# Swapping residues in a minibinder against a DUF3795 domain-containing protein

The target is a DUF3795 domain-containing protein: MKQLIACCGLDCESCDARIATVNNDNQLREETARKWSVLNNAPITSEMINCLGCRTEGVKTVYCSNMCEIRKCVLEKRFNTCGDCKELDNCQIVAPIFQHAPNAKENLRSLKTT

The starting binder is: NLVLTREEYREILREAKRVYLDDSYSERAREEAREMLAALAQYAAAGIPMPISAERLRRFLREAIAQ

Every structure and binding change here is a computed prediction, not a measurement.

## K17M/P51F

With K17M/P51F, is binding tightened or loosened? Loosened, by the look of the prediction.

In the starting design, the binder's Lys17 hydrogen-bonds to the backbone of target Asn40 and Asn41, which methionine's side chain cannot do. Binder Pro51 rests against target Tyr63 and Ile70 and shares a backbone hydrogen bond with Glu69. The candidate has no reliable placement, so either swap could be responsible.

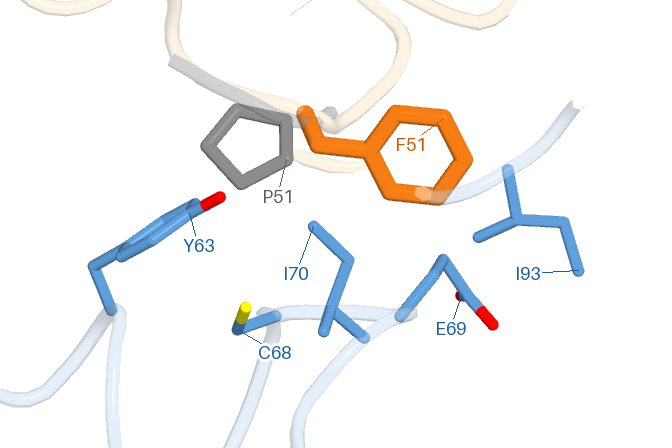
P51F beside target Tyr63, Glu69 and Ile70, with the old side chain gray, the new one orange and target residues blue. These views use one predicted model apiece and draw its polar contacts as dashes; the text follows the consensus of the predictions, so the two can differ.

## A41L/Q42E

What is the predicted effect of A41L/Q42E on binding? Strongly negative.

Ala41 and Gln42, in the binder's second helix, both lie against target Trp36. Leucine may crowd that ring and glutamate brings a charge beside it, but the binding mode becomes too uncertain to tell which matters.

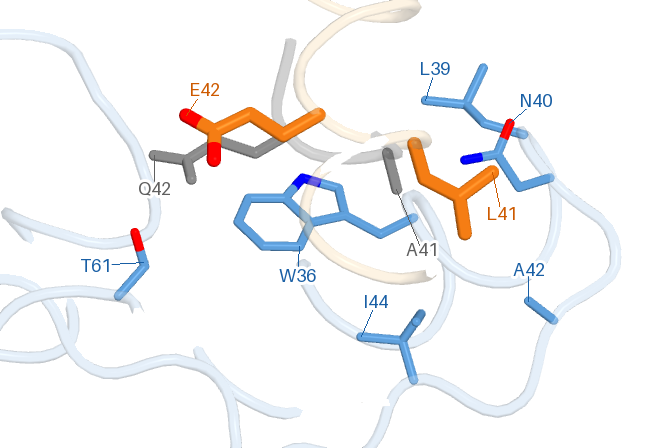
A41L/Q42E, laid onto the earlier design's pose, near target Trp36, Leu39 and Thr61.

## A45T/P49R

Can I order A45T/P49R without worrying about losing binding? No, binding is expected to drop.

Binder Ala45 only grazes target Trp36 and Leu39, while Pro49, in the following loop, meets target Pro96 and His100. A flexible, charged arginine could unsettle that loop, and threonine suits helices less well than alanine. No dependable complex emerges to show either effect.

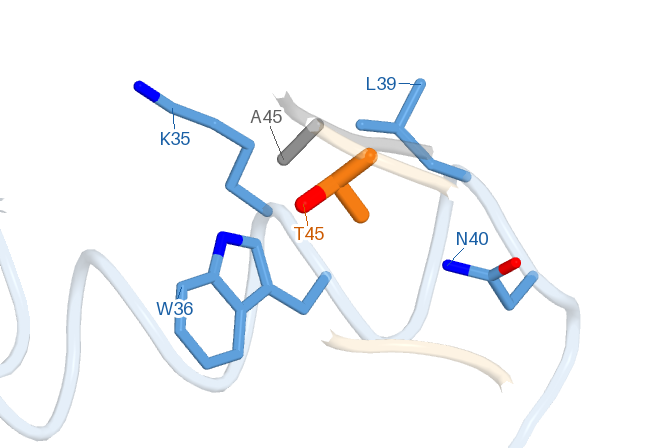
A45T near target Lys35, Trp36 and Leu39.

## L13Y

Suppose L13Y were introduced. What would happen to binding? It is predicted to weaken.

Leu13, in the binder's first helix, sits against target Asn40. With tyrosine there, the binder's position becomes uncertain, perhaps because the ring is too bulky for the space.

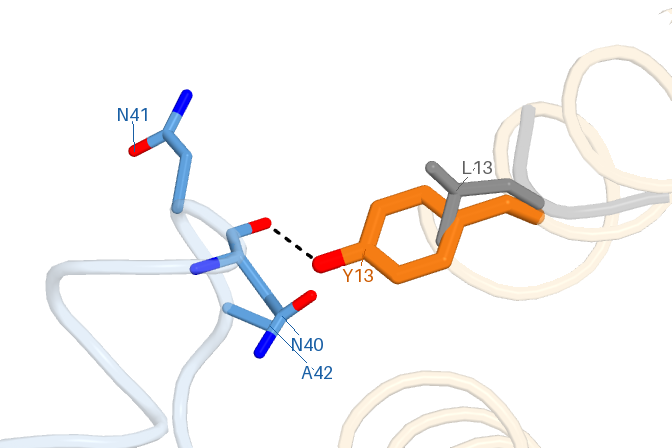
L13Y near target Asn40, Asn41 and Ala42.

## M50V

Does M50V improve binding, or is it a liability? It is a predicted liability.

The binder's loop residue Met50 leans on target Tyr63. A short, branched valine may not reach the ring as methionine does, though there is no trustworthy complex to confirm this.

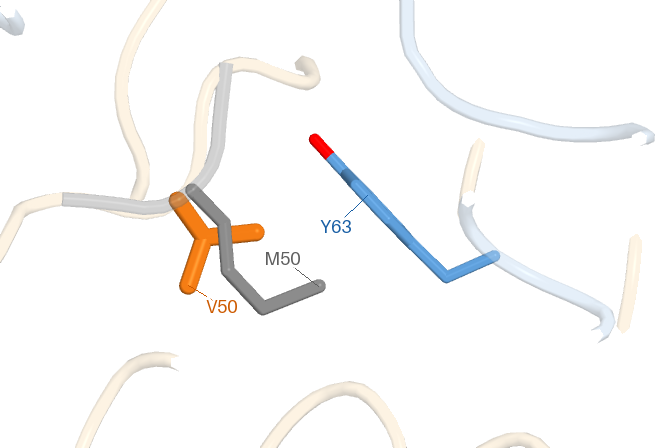
M50V beside target Tyr63.

## A41G

Does A41G tighten or loosen binding? It tightens it, according to the prediction.

Binder Ala41 presses against target Trp36, whereas glycine only brushes Trp36, Asn40 and Ile44. Nearby, binder Leu37 gains contact with target Pro43. Removing the methyl group may let the helix settle more comfortably against the target. This candidate becomes the current lead, and A41G is carried forward.

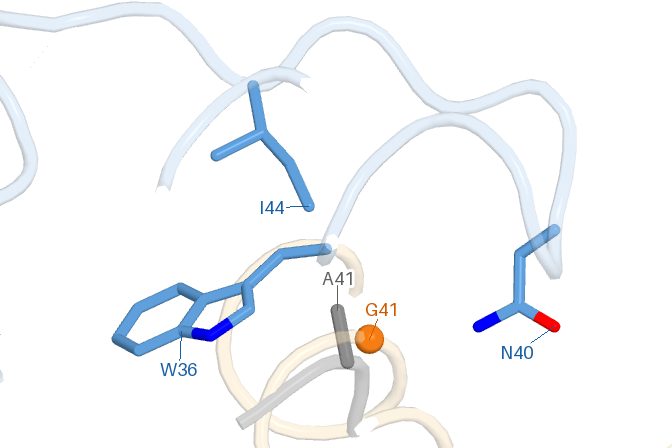
A41G near target Trp36, Asn40 and Ile44.

## L13F/A45M

How does L13F/A45M affect computed binding? Very negatively.

In the current lead, binder Leu13 touches target Asn40 and binder Ala45 sits against target Trp36. Both swaps add bulk where the fit may already be close. The candidate cannot be placed with confidence, and neither swap can be singled out.

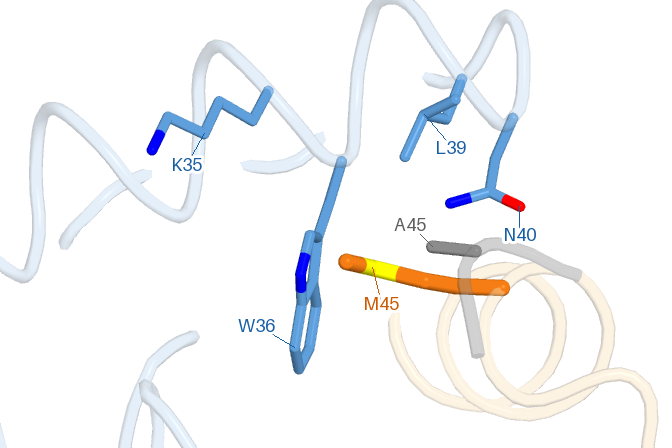
A45M near target Lys35, Trp36 and Leu39.

## P49D/F60H

Is P49D/F60H a safe order as far as binding goes? No, a large drop is predicted.

Binder Pro49 contacts target Pro96 and His100, and Phe60, in the binder's third helix, contacts target Met67. Both swaps make a nonpolar contact more polar, which plausibly explains why no convincing complex forms.

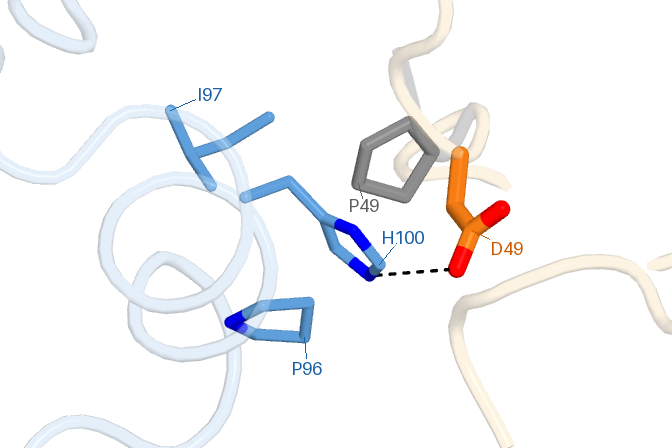
P49D near target Pro96, Ile97 and His100.

## I52V

What would happen to binding if the binder carried I52V? It is expected to weaken sharply.

The binder's loop residue Ile52 touches target Tyr63, Met67 and Glu69. Valine, one carbon smaller, no longer reaches Glu69. Farther off, binder Arg34 loses its salt bridge with target Glu47 and its hydrogen bond to the Pro43 backbone. Binder Leu37 trades target Pro43 for Asn40 and Ala42, and binder Met36 picks up target Met67. Isoleucine's extra carbon may help seat the whole binder.

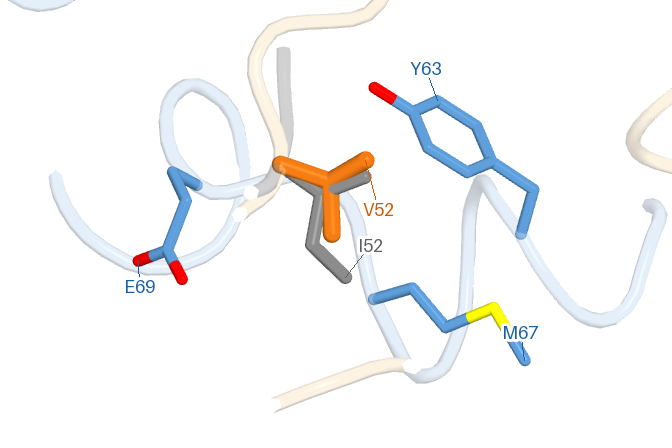
I52V near target Tyr63, Met67 and Glu69.

## L13F/K17E

Is L13F/K17E an improvement or a liability? A serious liability, in the prediction.

Binder Leu13 and Lys17 both engage target Asn40, and the lysine also bonds to the Asn41 backbone. Glutamate cannot donate hydrogen bonds to backbone carbonyls, and phenylalanine may crowd the site. Either could account for the uncertain placement.

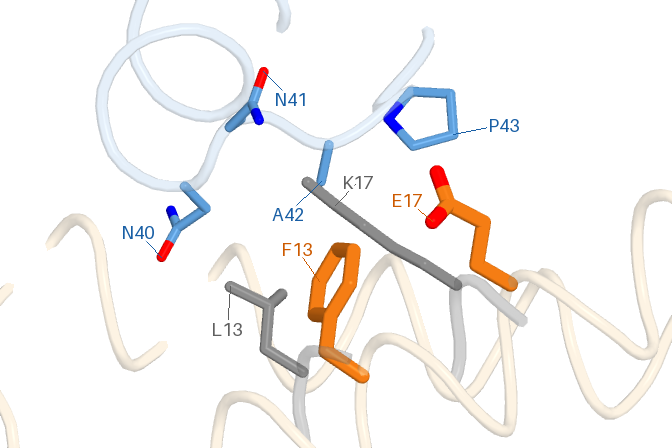
L13F/K17E near target Asn40, Asn41 and Ala42.

## L13I/F60Y

With L13I/F60Y, does the binder hold more tightly or more loosely? More loosely, as modelled.

Binder Ile13 still meets target Asn40, and binder Tyr60 still meets target Met67. However, the binder loses the hydrogen bonds from Lys17 to the target's Asn40 backbone and from Arg34 to its Pro43 backbone. Binder Ala45 also leaves target Trp36, while binder Leu37 gains target Ala42. Even conservative swaps seem able to shift the fit, though their separate roles are unknown.

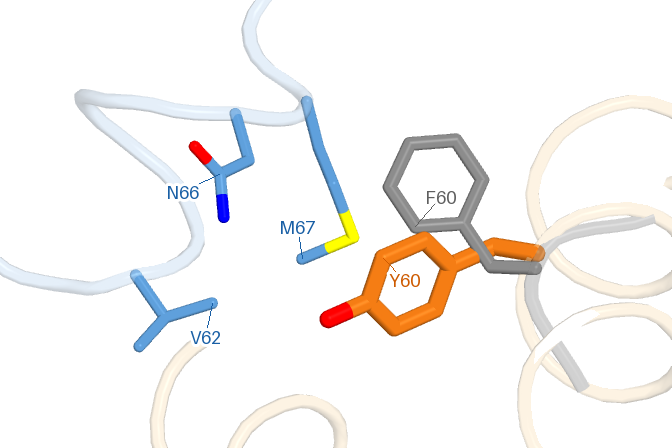
F60Y near target Val62, Asn66 and Met67.

## L40A

What is the predicted effect of L40A on binding? Negative.

Position 40, in the binder's second helix, scarcely reaches target Asn40 as either leucine or alanine. Yet after the swap, binder Tyr9, Leu13 and Lys17 lose their contacts with that asparagine, while binder Leu37 gains target Ala42. The leucine probably works indirectly, holding the first helix in position.

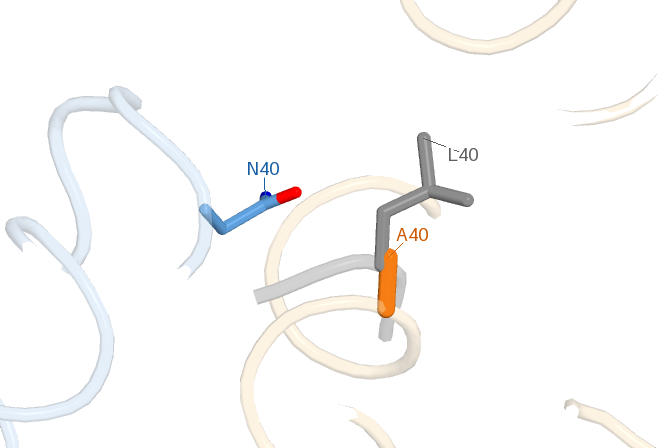
L40A beside target Asn40.

## A38R/Q42R

Could I order A38R/Q42R and count on keeping binding? No, it is predicted to fall steeply.

Binder Ala38 fits against target Ile44, and binder Gln42 against target Trp36. Long, charged arginines may be hard to accommodate on this largely nonpolar patch, but the candidate yields no credible arrangement to inspect.

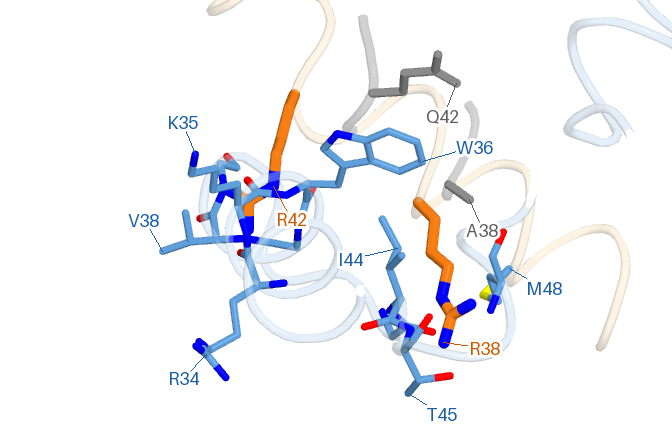
A38R/Q42R, laid onto the earlier design's pose, near target Trp36, Pro43 and Ile44.

## I52G

Suppose the binder were given I52G. How would binding respond? It would be much weaker, going by the prediction.

Glycine removes the side chain that meets target Tyr63, Met67 and Glu69, and the binder's placement becomes doubtful. Together with the valine result, this suggests that the site needs filling.

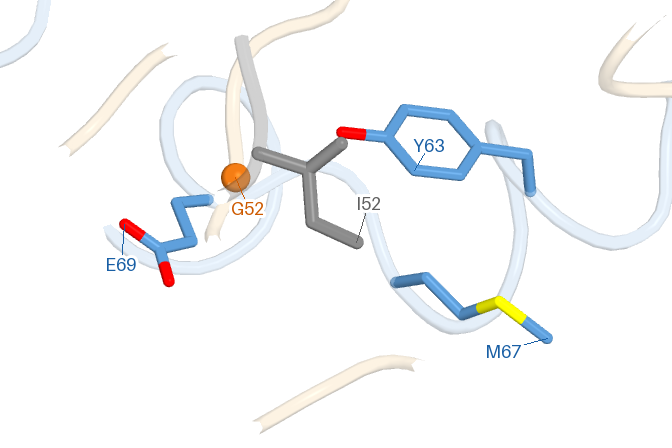
I52G near target Tyr63, Met67 and Glu69.

## A45V/I48H

Does A45V/I48H help binding, or is it a liability? It is expected to be a major liability.

Binder Ala45 lies against target Trp36, and the binder's loop residue Ile48 against target Leu10 and His100. Valine adds branching within a helix, and histidine makes a hydrophobic contact more polar. With no well-defined complex, both explanations remain tentative.

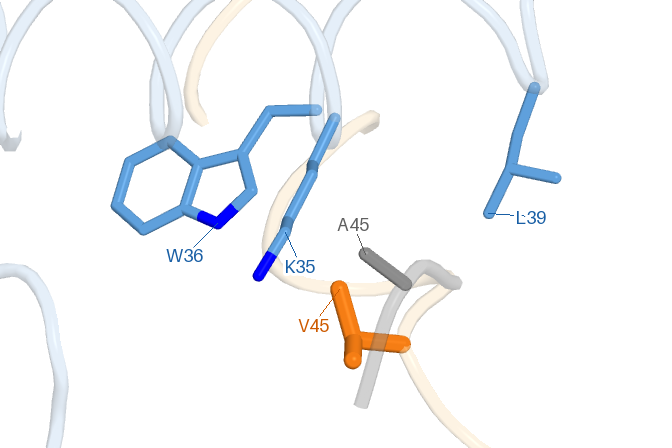
A45V, laid onto the earlier design's pose, near target Lys35, Trp36 and Leu39.

## Y20F/R34L

Is binding tightened or loosened by Y20F/R34L? Greatly tightened, by the look of the prediction.

At binder position 20, phenylalanine keeps tyrosine's contact with target Pro43. At binder position 34, leucine keeps arginine's contacts with target Pro43 and Met48, but gives up the salt bridge with Glu47 and the hydrogen bonds to Thr45 and the Pro43 backbone. Elsewhere, binder Gln42 now touches and hydrogen-bonds to target Thr61, binder Ala45 reaches target Lys35, and binder Leu37 leaves Pro43.

Nonpolar side chains may suit the proline and methionine well enough to outweigh the lost polar bonds, although neither swap is tested alone. This candidate becomes the current lead, and both swaps are carried forward.

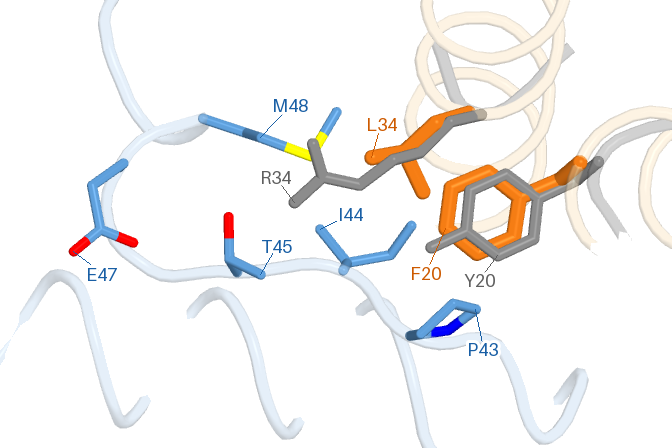
Y20F/R34L near target Pro43, Thr45, Glu47 and Met48.

## K17R/P51A

What effect is K17R/P51A expected to have on binding? A negative one.

Binder Arg17 bonds to the backbone of target Asn41 but misses Asn40, which lysine also reaches. Binder Ala51 keeps proline's contacts with target Glu69 and Ile70, but meets Tyr63 through a backbone hydrogen bond instead of close packing. Binder Ala39 gains target Met67, and binder Gly47 and Ile48 gain target His100. These additions apparently do not compensate, and the contacts do not reveal which swap is at fault.

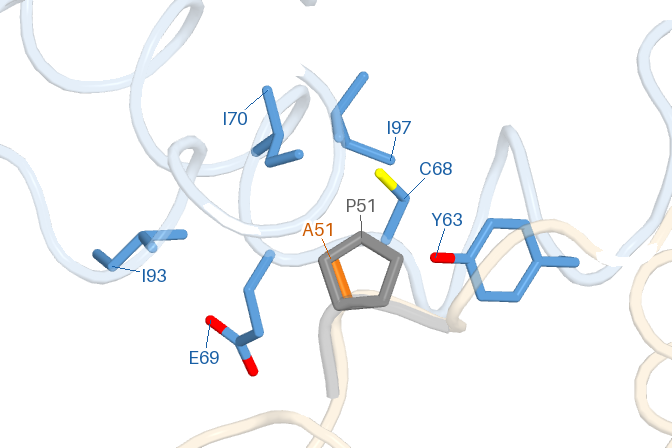
P51A near target Tyr63, Glu69 and Ile70.

## What the target wants from a binder

The best design overall is Y20F/R34L/A41G, predicted with a confident interface and far better binding than the start: NLVLTREEYREILREAKRVFLDDSYSERAREEALEMLAALGQYAAAGIPMPISAERLRRFLREAIAQ

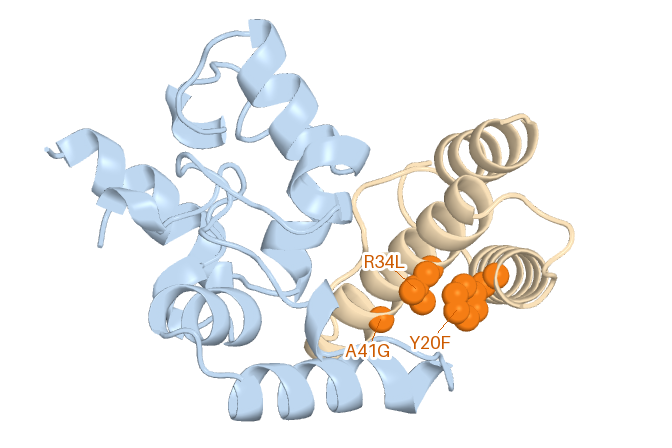
The final complex, with the target pale blue, the binder pale orange and side chains that differ from the start shown as orange spheres.

Around target Pro43 and Met48, the predictions favor the nonpolar pair of binder Phe20 and Leu34. Beside target Trp36 and Ile44, they favor small binder residues, with glycine at 41 and alanine retained at 38 and 45, while Gln42 reaches target Thr61. Target Asn40 and Asn41 appear best served by the binder's hydrogen-bonding Tyr9 and Lys17, alongside Leu13 and with support from Leu40.

The patch formed by target Tyr63, Met67 and Ile70 favors keeping binder Met50, Pro51, Ile52 and Phe60. Binder Ile48 and Pro49 extend that nonpolar surface to target Leu10, Pro96 and His100. Binder Arg56 pairs with target Glu69, though its contribution is untested.

The predictions argue against shrinking binder positions 40, 50 or 52, and against an aromatic ring at 13. Less firmly, because these swaps come in pairs, they discourage replacing Lys17 or Pro51, enlarging 38, 41 or 45, charging 42, and making 48, 49 or 60 more polar.